Mutating a helical minibinder against a Flavobacteriaceae protein

The target is a protein from Flavobacteriaceae annotated as a group-specific protein, and the sequence used here may be just one domain of it. Its binding site is built mostly from loops, with a few strand residues, and mixes acidic side chains with hydrophobic ones and glycines.

Target sequence: MKPITVNWTINLPNESQIQKMWQELVFDVIDEEFEFINLVKDNVGGDVYFKGFKFHENEIFDWFCSRGRLDEIDFYNNFLLSDKVLKTFNNENNSEKRAFKIDKEPNFDTKDGFVIDGELAALLFHGGAYGSQYKKEPKQIKEKARLFCSQLFYEKYSYDYVRYYTSSTAWNTWFIDFIIDYTYLIVCMETRTIWILAYTDTD

Starting binder, 84 residues: MSERHKEILAKHADFIRANPHLGELLEAIIEKAEEAAEKAEIEDKEEVEELLEYKVERLIELVRKKYPPEDVEIFEEVVKEILG

Here is the predicted structure of the unmutated complex.
């Protein structure tokens, strides 16, 4: 699958084209292990979700994605609340309890892609009941978060090609919806890839 | 907060003072139970109650990982009183 590039000769897609995009859009779930995610899972007190989603080529998706304009068509809410994505939140060890859509949407704050590694480092530094073991190693935490971001961005990092959003909303039943419910959404525009890290905890 | 819920929290005031974070969770459970009661009057009652039970069990599972068993036992007893 070749990297996405902007085609400036194609006009803004209309509503009919956007509906056709949704009917034809195909994506694969990325179930890859990362050292940083394992560190988060081992050191925070709550539940952690991490998945990637690699989209296949689609002319309409590519038009919005390559321009960083997916948010203009409510793409992330529709994508995240789709059955295929919600099923990835299911706990395999508790098959009787499934993640369901509820009457809430992610309430994403747009953030600068430049701060992704810093905010992920902060998750390890402050997270969980036993997060204090990393308070002695702030330089190591920051380096591990930086390395993780480098692994997600296969080419030289540029914030122009990454979109970053965060939410504190419990937008499906996987979240406990009491105190802590975080979602980190990272869009790698060049590779048609969306990464989702979610965290739910009591304190 | 209902008078019944206030009496439950007052009954367990010593536990809550010793475990302020668990007290915060008990208040959150009361709030969710009150919201569920309101929703049950306009939505499918069984679905609303099932969702509440699911979320509370998830919360209890996390509490079991973080707190001594003797404190968890009391916490679970108070949750039963709140939801009962």

Every structure and outcome described here comes from computational prediction, and none from measurement.

The binder approaches with its second and third helices. From helix 2, Ala28, Ile29 and Lys32 gather around the target's Phe178, and Lys32 also pairs with target Asp177. From helix 3, Arg58 forms a salt bridge with target Asp47, Leu62 lies against target Gly46, Ile176 and Thr202, and Lys66 reaches target Asp201 and Asp203. Each step mutates the best design so far, called the template.

The first step combines I29V and L62F, and the modelled interaction gets stronger. Binder Val29 touches the target's Phe178 just as isoleucine did. At position 62, phenylalanine keeps the leucine's partners and extends to target Asp47, Thr200 and Asp201, while binder Leu59 loses touch with target Thr202. A flat ring plausibly covers this surface well, since glycine leaves the backbone accessible, but the gain belongs to the pair of mutations. Both enter the template.

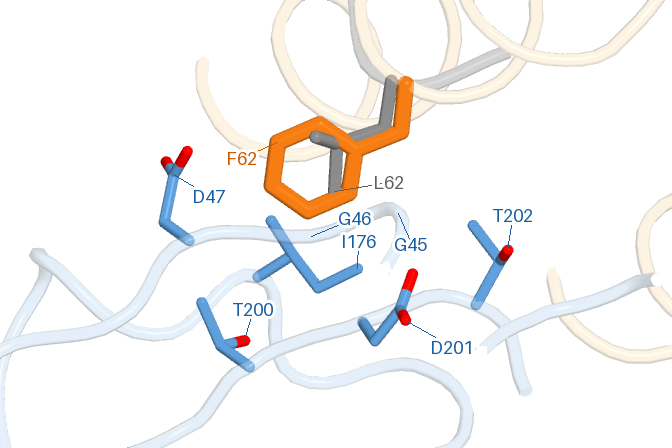
L62F, with the old side chain in gray, the new one in orange and target residues, including Gly46, Asp47, Ile176 and Thr202, in blue. In every panel, a dashed line is a polar contact in that particular model; the description keeps to bonds found in a majority of the models.

Next, A28G in helix 2 is predicted to be harmless, though no improvement. Without its methyl group, the binder residue only grazes the target's Phe178, so that small contact seems to contribute little. The template keeps alanine.

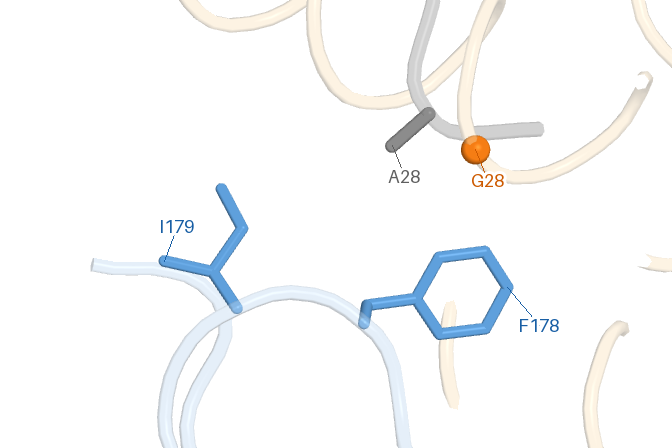
A28G beside target Phe178 and Ile179.

L59A, in helix 3, is computed to be favorable. Alanine still touches the target's Phe178, and the changes lie around it. Binder Leu25 trades target Ile179 for Phe178, binder Lys55 gains a hydrogen bond to the backbone of target Phe175, and binder Tyr67 gains one to target Asp203, while binder His21 lets go of target Thr202 and Asp203. The smaller side chain may allow the helices to settle more comfortably against the target. Ala59 is carried forward.

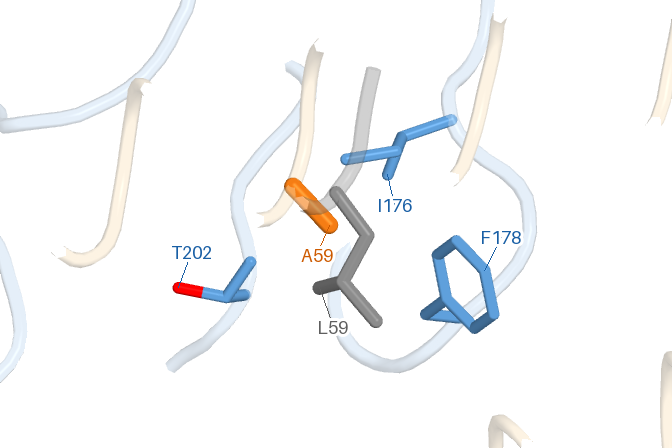
L59A with target Ile176, Phe178 and Thr202.

Together, V29M, E50D and I74V are predicted to be advantageous. Methionine maintains the contact with target Phe178 using a longer, more flexible side chain. Binder Asp50 makes a backbone hydrogen bond to target Arg98, where glutamate had no steady partner, and position 74 in helix 4 stays out of the interface. Elsewhere, binder Tyr54 meets target Arg98, binder His21 returns to target Asp203, and the backbones of binder Lys65 and target Tyr130 form a hydrogen bond, although binder Lys55 loses target Thr173 and Phe175. No single mutation can be credited, and all three join the template.

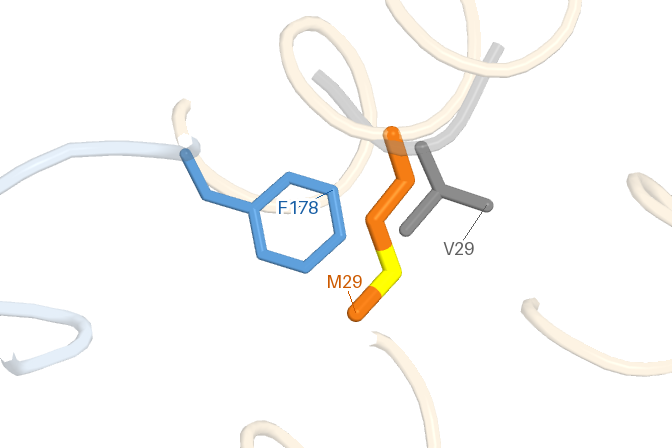
V29M next to target Phe178.

With Y54L, K55Y and K66R, the modelled interaction gets much weaker. Binder position 54 leaves target Arg98 for Lys97, Phe100 and Thr173, and position 55 leaves target Ile176 and Phe178 for Asp177. The whole binder shifts, and its Met29 comes off target Phe178. Arginine at 66 preserves the lysine's salt bridges, which casts more suspicion on the other two mutations without clearing it. The template is unchanged.

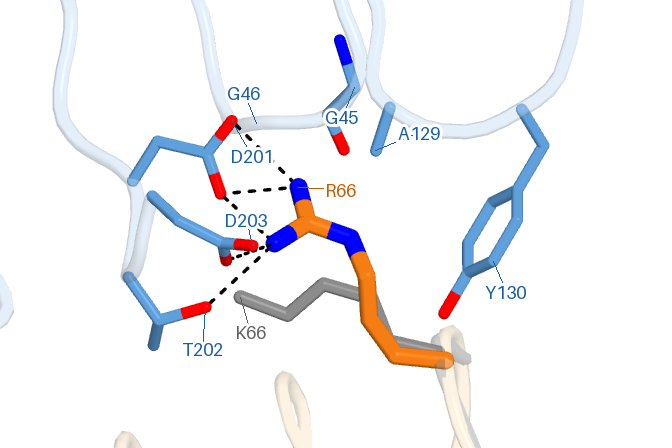
K66R near target Gly45, Asp201, Thr202 and Asp203, with the old binder superimposed on the new pose.

P68D, in the binder loop after helix 3, is predicted to be tolerated, with no real change. Proline rests on the target's Tyr130, whereas aspartate finds no lasting partner, and the backbone bond from binder Lys65 to that tyrosine also goes. This edge of the interface appears dispensable, but with nothing gained, proline stays.

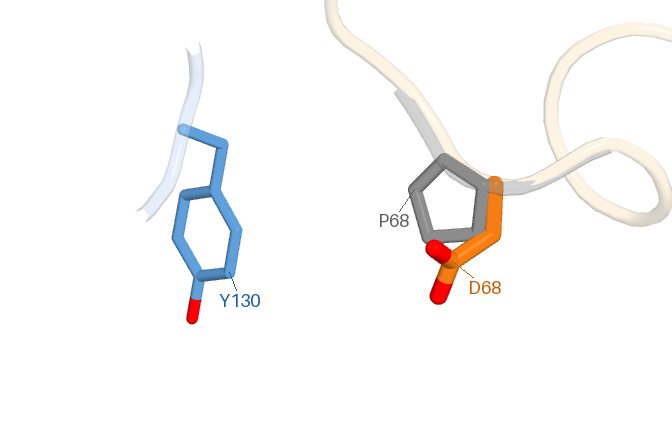
P68D and target Tyr130.

Pairing A28G with F62V is computed to be strongly unfavorable. Glycine again all but loses the target's Phe178. Valine still touches target Gly45, Gly46 and Thr202, but falls short of Asp47, Ile176, Thr200 and Asp201. Because A28G alone was neutral on an earlier template, losing the ring is the likely cause: a short, branched side chain cannot span the same surface. Neither mutation is kept.

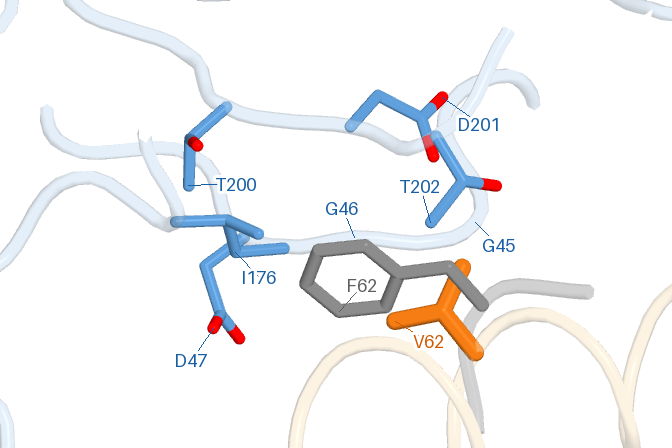
F62V among target Gly45, Gly46, Asp47, Ile176 and Thr202.

The design carrying L25I, Y54E and K66Q is expected to be a far weaker binder. Binder position 25 exchanges target Phe178 for Asp203, and position 54 loses its hold on target Arg98. Glutamine at 66 can hydrogen-bond to target Asp201, but being neutral it cannot replace the salt bridges to that residue and Asp203. Binder Glu24 also ends up near target Asp203, so poorer charge matching probably contributes. The template stands.

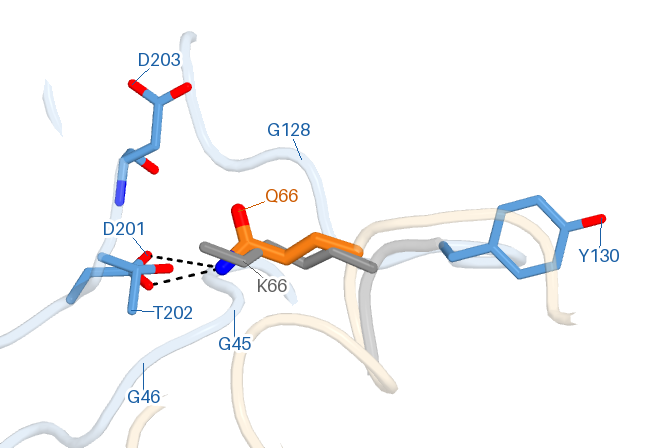
K66Q facing target Gly45, Asp201, Thr202 and Asp203.

A59S, K65D and K66T are predicted to be severely damaging as a set, and are not adopted. The binder cannot be placed reliably on the target, so there are no new contacts to interpret. On chemical grounds, removing two lysines and adding a carboxylate near the target's Asp201 and Asp203 could turn attraction into repulsion, while serine adds polarity where alanine met target Phe178.

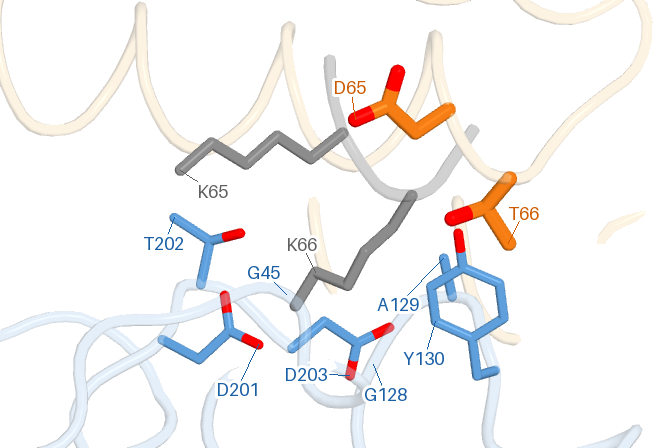
K66T and K65D with target Gly45, Tyr130, Asp201 and Asp203.

F62Y leaves the modelled interaction about as strong as before. Tyrosine covers the same target residues as phenylalanine and adds a hydrogen bond to target Asp47, while the binder's contacts with target Tyr130 lapse. The new bond may only repay the cost of taking a hydroxyl out of water. Either ring seems to serve, and the template retains phenylalanine.

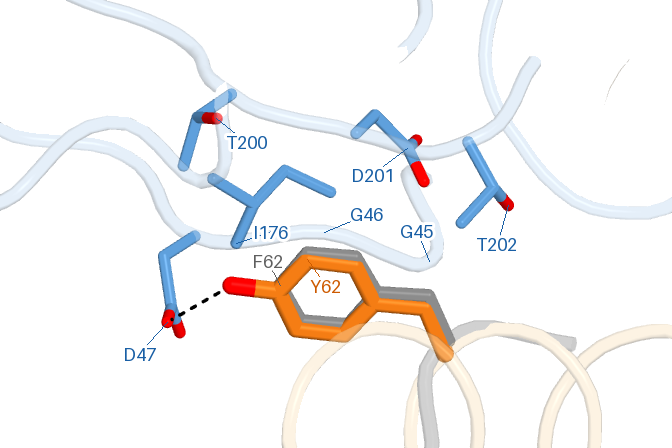
F62Y against target Gly46, Asp47, Ile176 and Thr202.

On helix 2, the combination of A28V and K32L is predicted to be very harmful. Both new side chains touch the target's Phe178, but leucine gives up the lysine's packing and salt bridge with target Asp177, and binder Glu35 now lies close to that aspartate. Extra hydrophobic bulk apparently does not make up for the lost charge pairing, though valine may carry a cost of its own. Both are discarded.

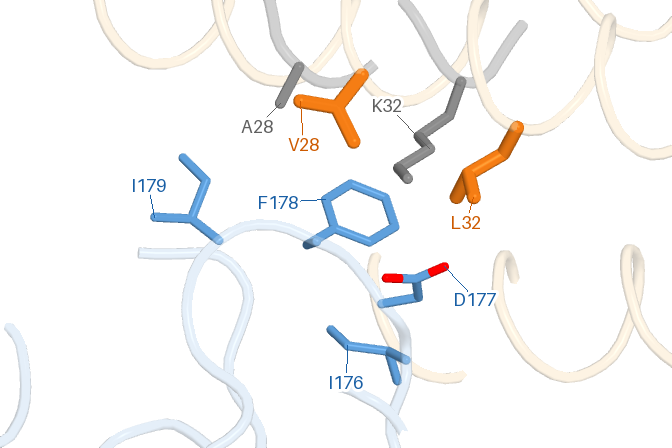
K32L and A28V along target Ile176, Asp177, Phe178 and Ile179.

Introducing H21L, K55L and A59L makes the modelled interaction much weaker. Binder Leu21 hardly reaches the target's Asp203, on which histidine rested. Binder Leu55 keeps target Ile176 but loses Phe178, while binder Leu59 touches that phenylalanine as alanine did. The binder's Phe62 and Lys65 also come away from target Gly45. Reversing the favorable L59A probably accounts for some of the loss, and the template stays as it is.

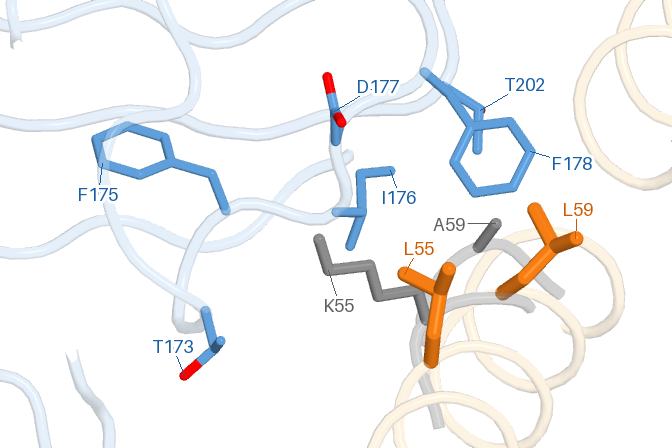
K55L and A59L near target Ile176, Asp177 and Phe178.

M29I with F62N is computed to be highly unfavorable. Isoleucine, like methionine, contacts the target's Phe178. Asparagine hydrogen-bonds to target Thr202 and the backbone of Gly45, but leaves most of the ring's footprint uncovered. As with valine, the result suggests that position 62 needs broad packing, although here too a second mutation is involved. The pair is dropped.

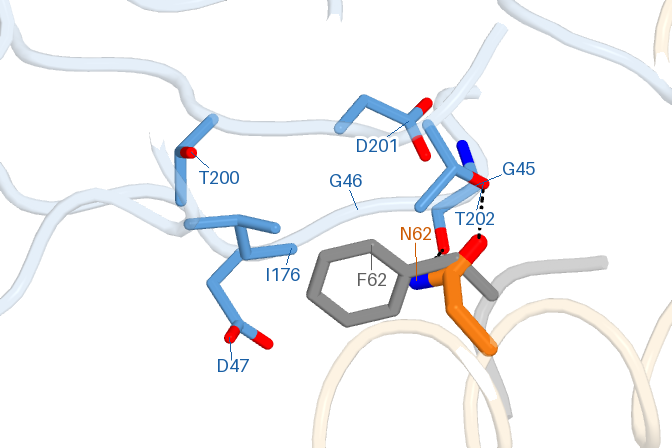
F62N with target Gly45, Gly46, Ile176 and Thr202.

A much weaker binder is expected from L25W and K32N. Tryptophan keeps the leucine's contacts with target Phe178 and Thr202 and adds Ile179, but binder Ala59 loses target Phe178. Asparagine at 32 bonds to the backbone of target Asp177 in place of the salt bridge. Crowding by the large ring, loss of the charge, or both could be responsible, and neither mutation goes forward.

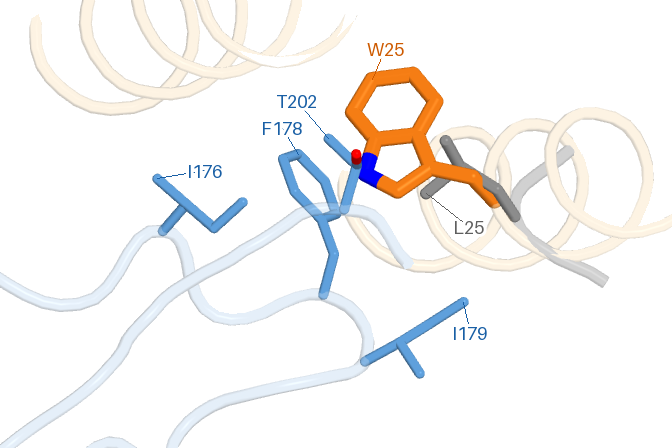
L25W beside target Ile176, Phe178, Ile179 and Thr202.

The step with M29A and K66L is predicted to be badly damaging. Alanine still touches the target's Phe178, but binder Leu25 and Lys55 no longer do. Leucine at 66 abandons target Asp201, Thr202 and Asp203 for Ala129 and Tyr130. The acidic pair thus loses its lysine just as packing around the phenylalanine thins, and either could explain the result. The template is retained.

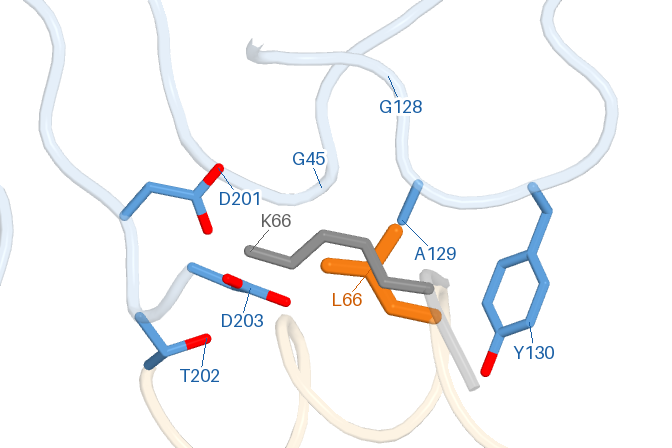
K66L near target Ala129, Tyr130, Asp201 and Asp203.

With A59H and K66Y, the modelled interaction gets weaker. Histidine adds contact with target Ile176 and a hydrogen bond to Thr202. Tyrosine lies along target Gly128 and Ala129 and bonds to Asp201 and the backbones of Gly45 and Gly127. Yet the lysine's salt bridges are gone, and binder Leu25 and Lys55 lose target Phe178. The added contacts seem to be worth less than those they displace, and the mutations are left out.

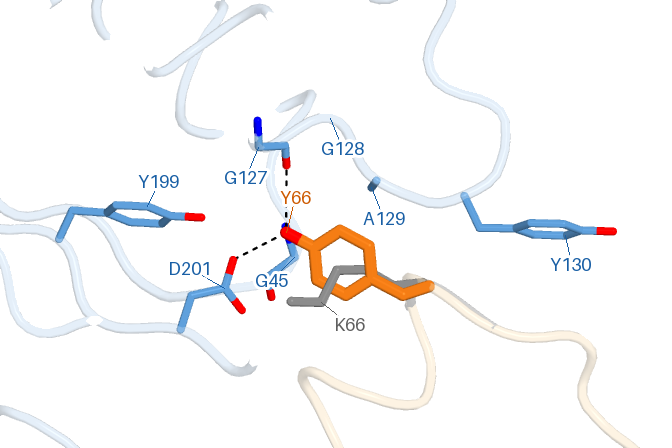
K66Y among target Gly45, Gly127, Gly128, Ala129 and Asp201.

The best design overall is the template from the fourth step, which differs from the start by I29M, E50D, L59A, L62F and I74V. It is expected to be a much stronger binder than the starting design, and its interface is predicted with confidence.

Final sequence: MSERHKEILAKHADFIRANPHLGELLEAMIEKAEEAAEKAEIEDKEEVEDLLEYKVERAIEFVRKKYPPEDVEVFEEVVKEILG

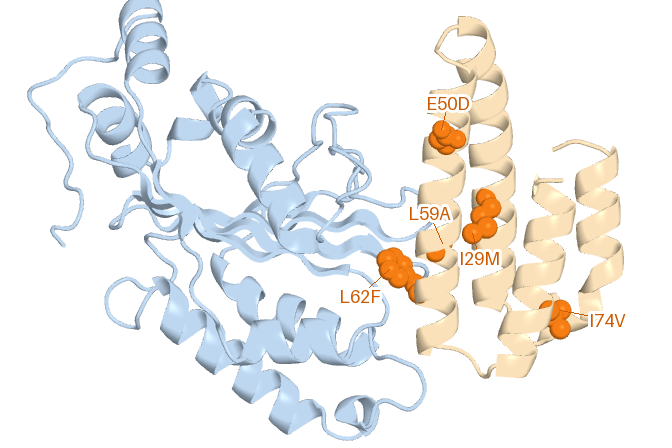
The final complex, with the target in pale blue, the binder in pale orange and side chains that differ from the start as orange spheres.

For this target, the predictions favor an aromatic ring, phenylalanine or tyrosine, at binder position 62, spanning target Gly45 to Asp47, Ile176 and Thr200 to Thr202. They also favor a snug, largely nonpolar surround for the target's Phe178, supplied by binder Leu25, Met29, the side chains of Lys32 and Lys55, and a small alanine at 59. Positive charges face the target's acids: binder Lys32 meets target Asp177, binder Lys66 meets target Asp201 and Asp203, and binder Arg58, never varied, meets target Asp47. Every design that replaces Lys32 or Lys66 is predicted to bind more weakly, though each carries other mutations too.

The changes to avoid, on this evidence, are shrinking position 62, putting bulk back at 59, and exchanging those salt bridges for neutral hydrogen bonds or extra hydrophobic contact. Binder positions 28 and 68 look more forgiving, accepting glycine and aspartate respectively with little predicted change.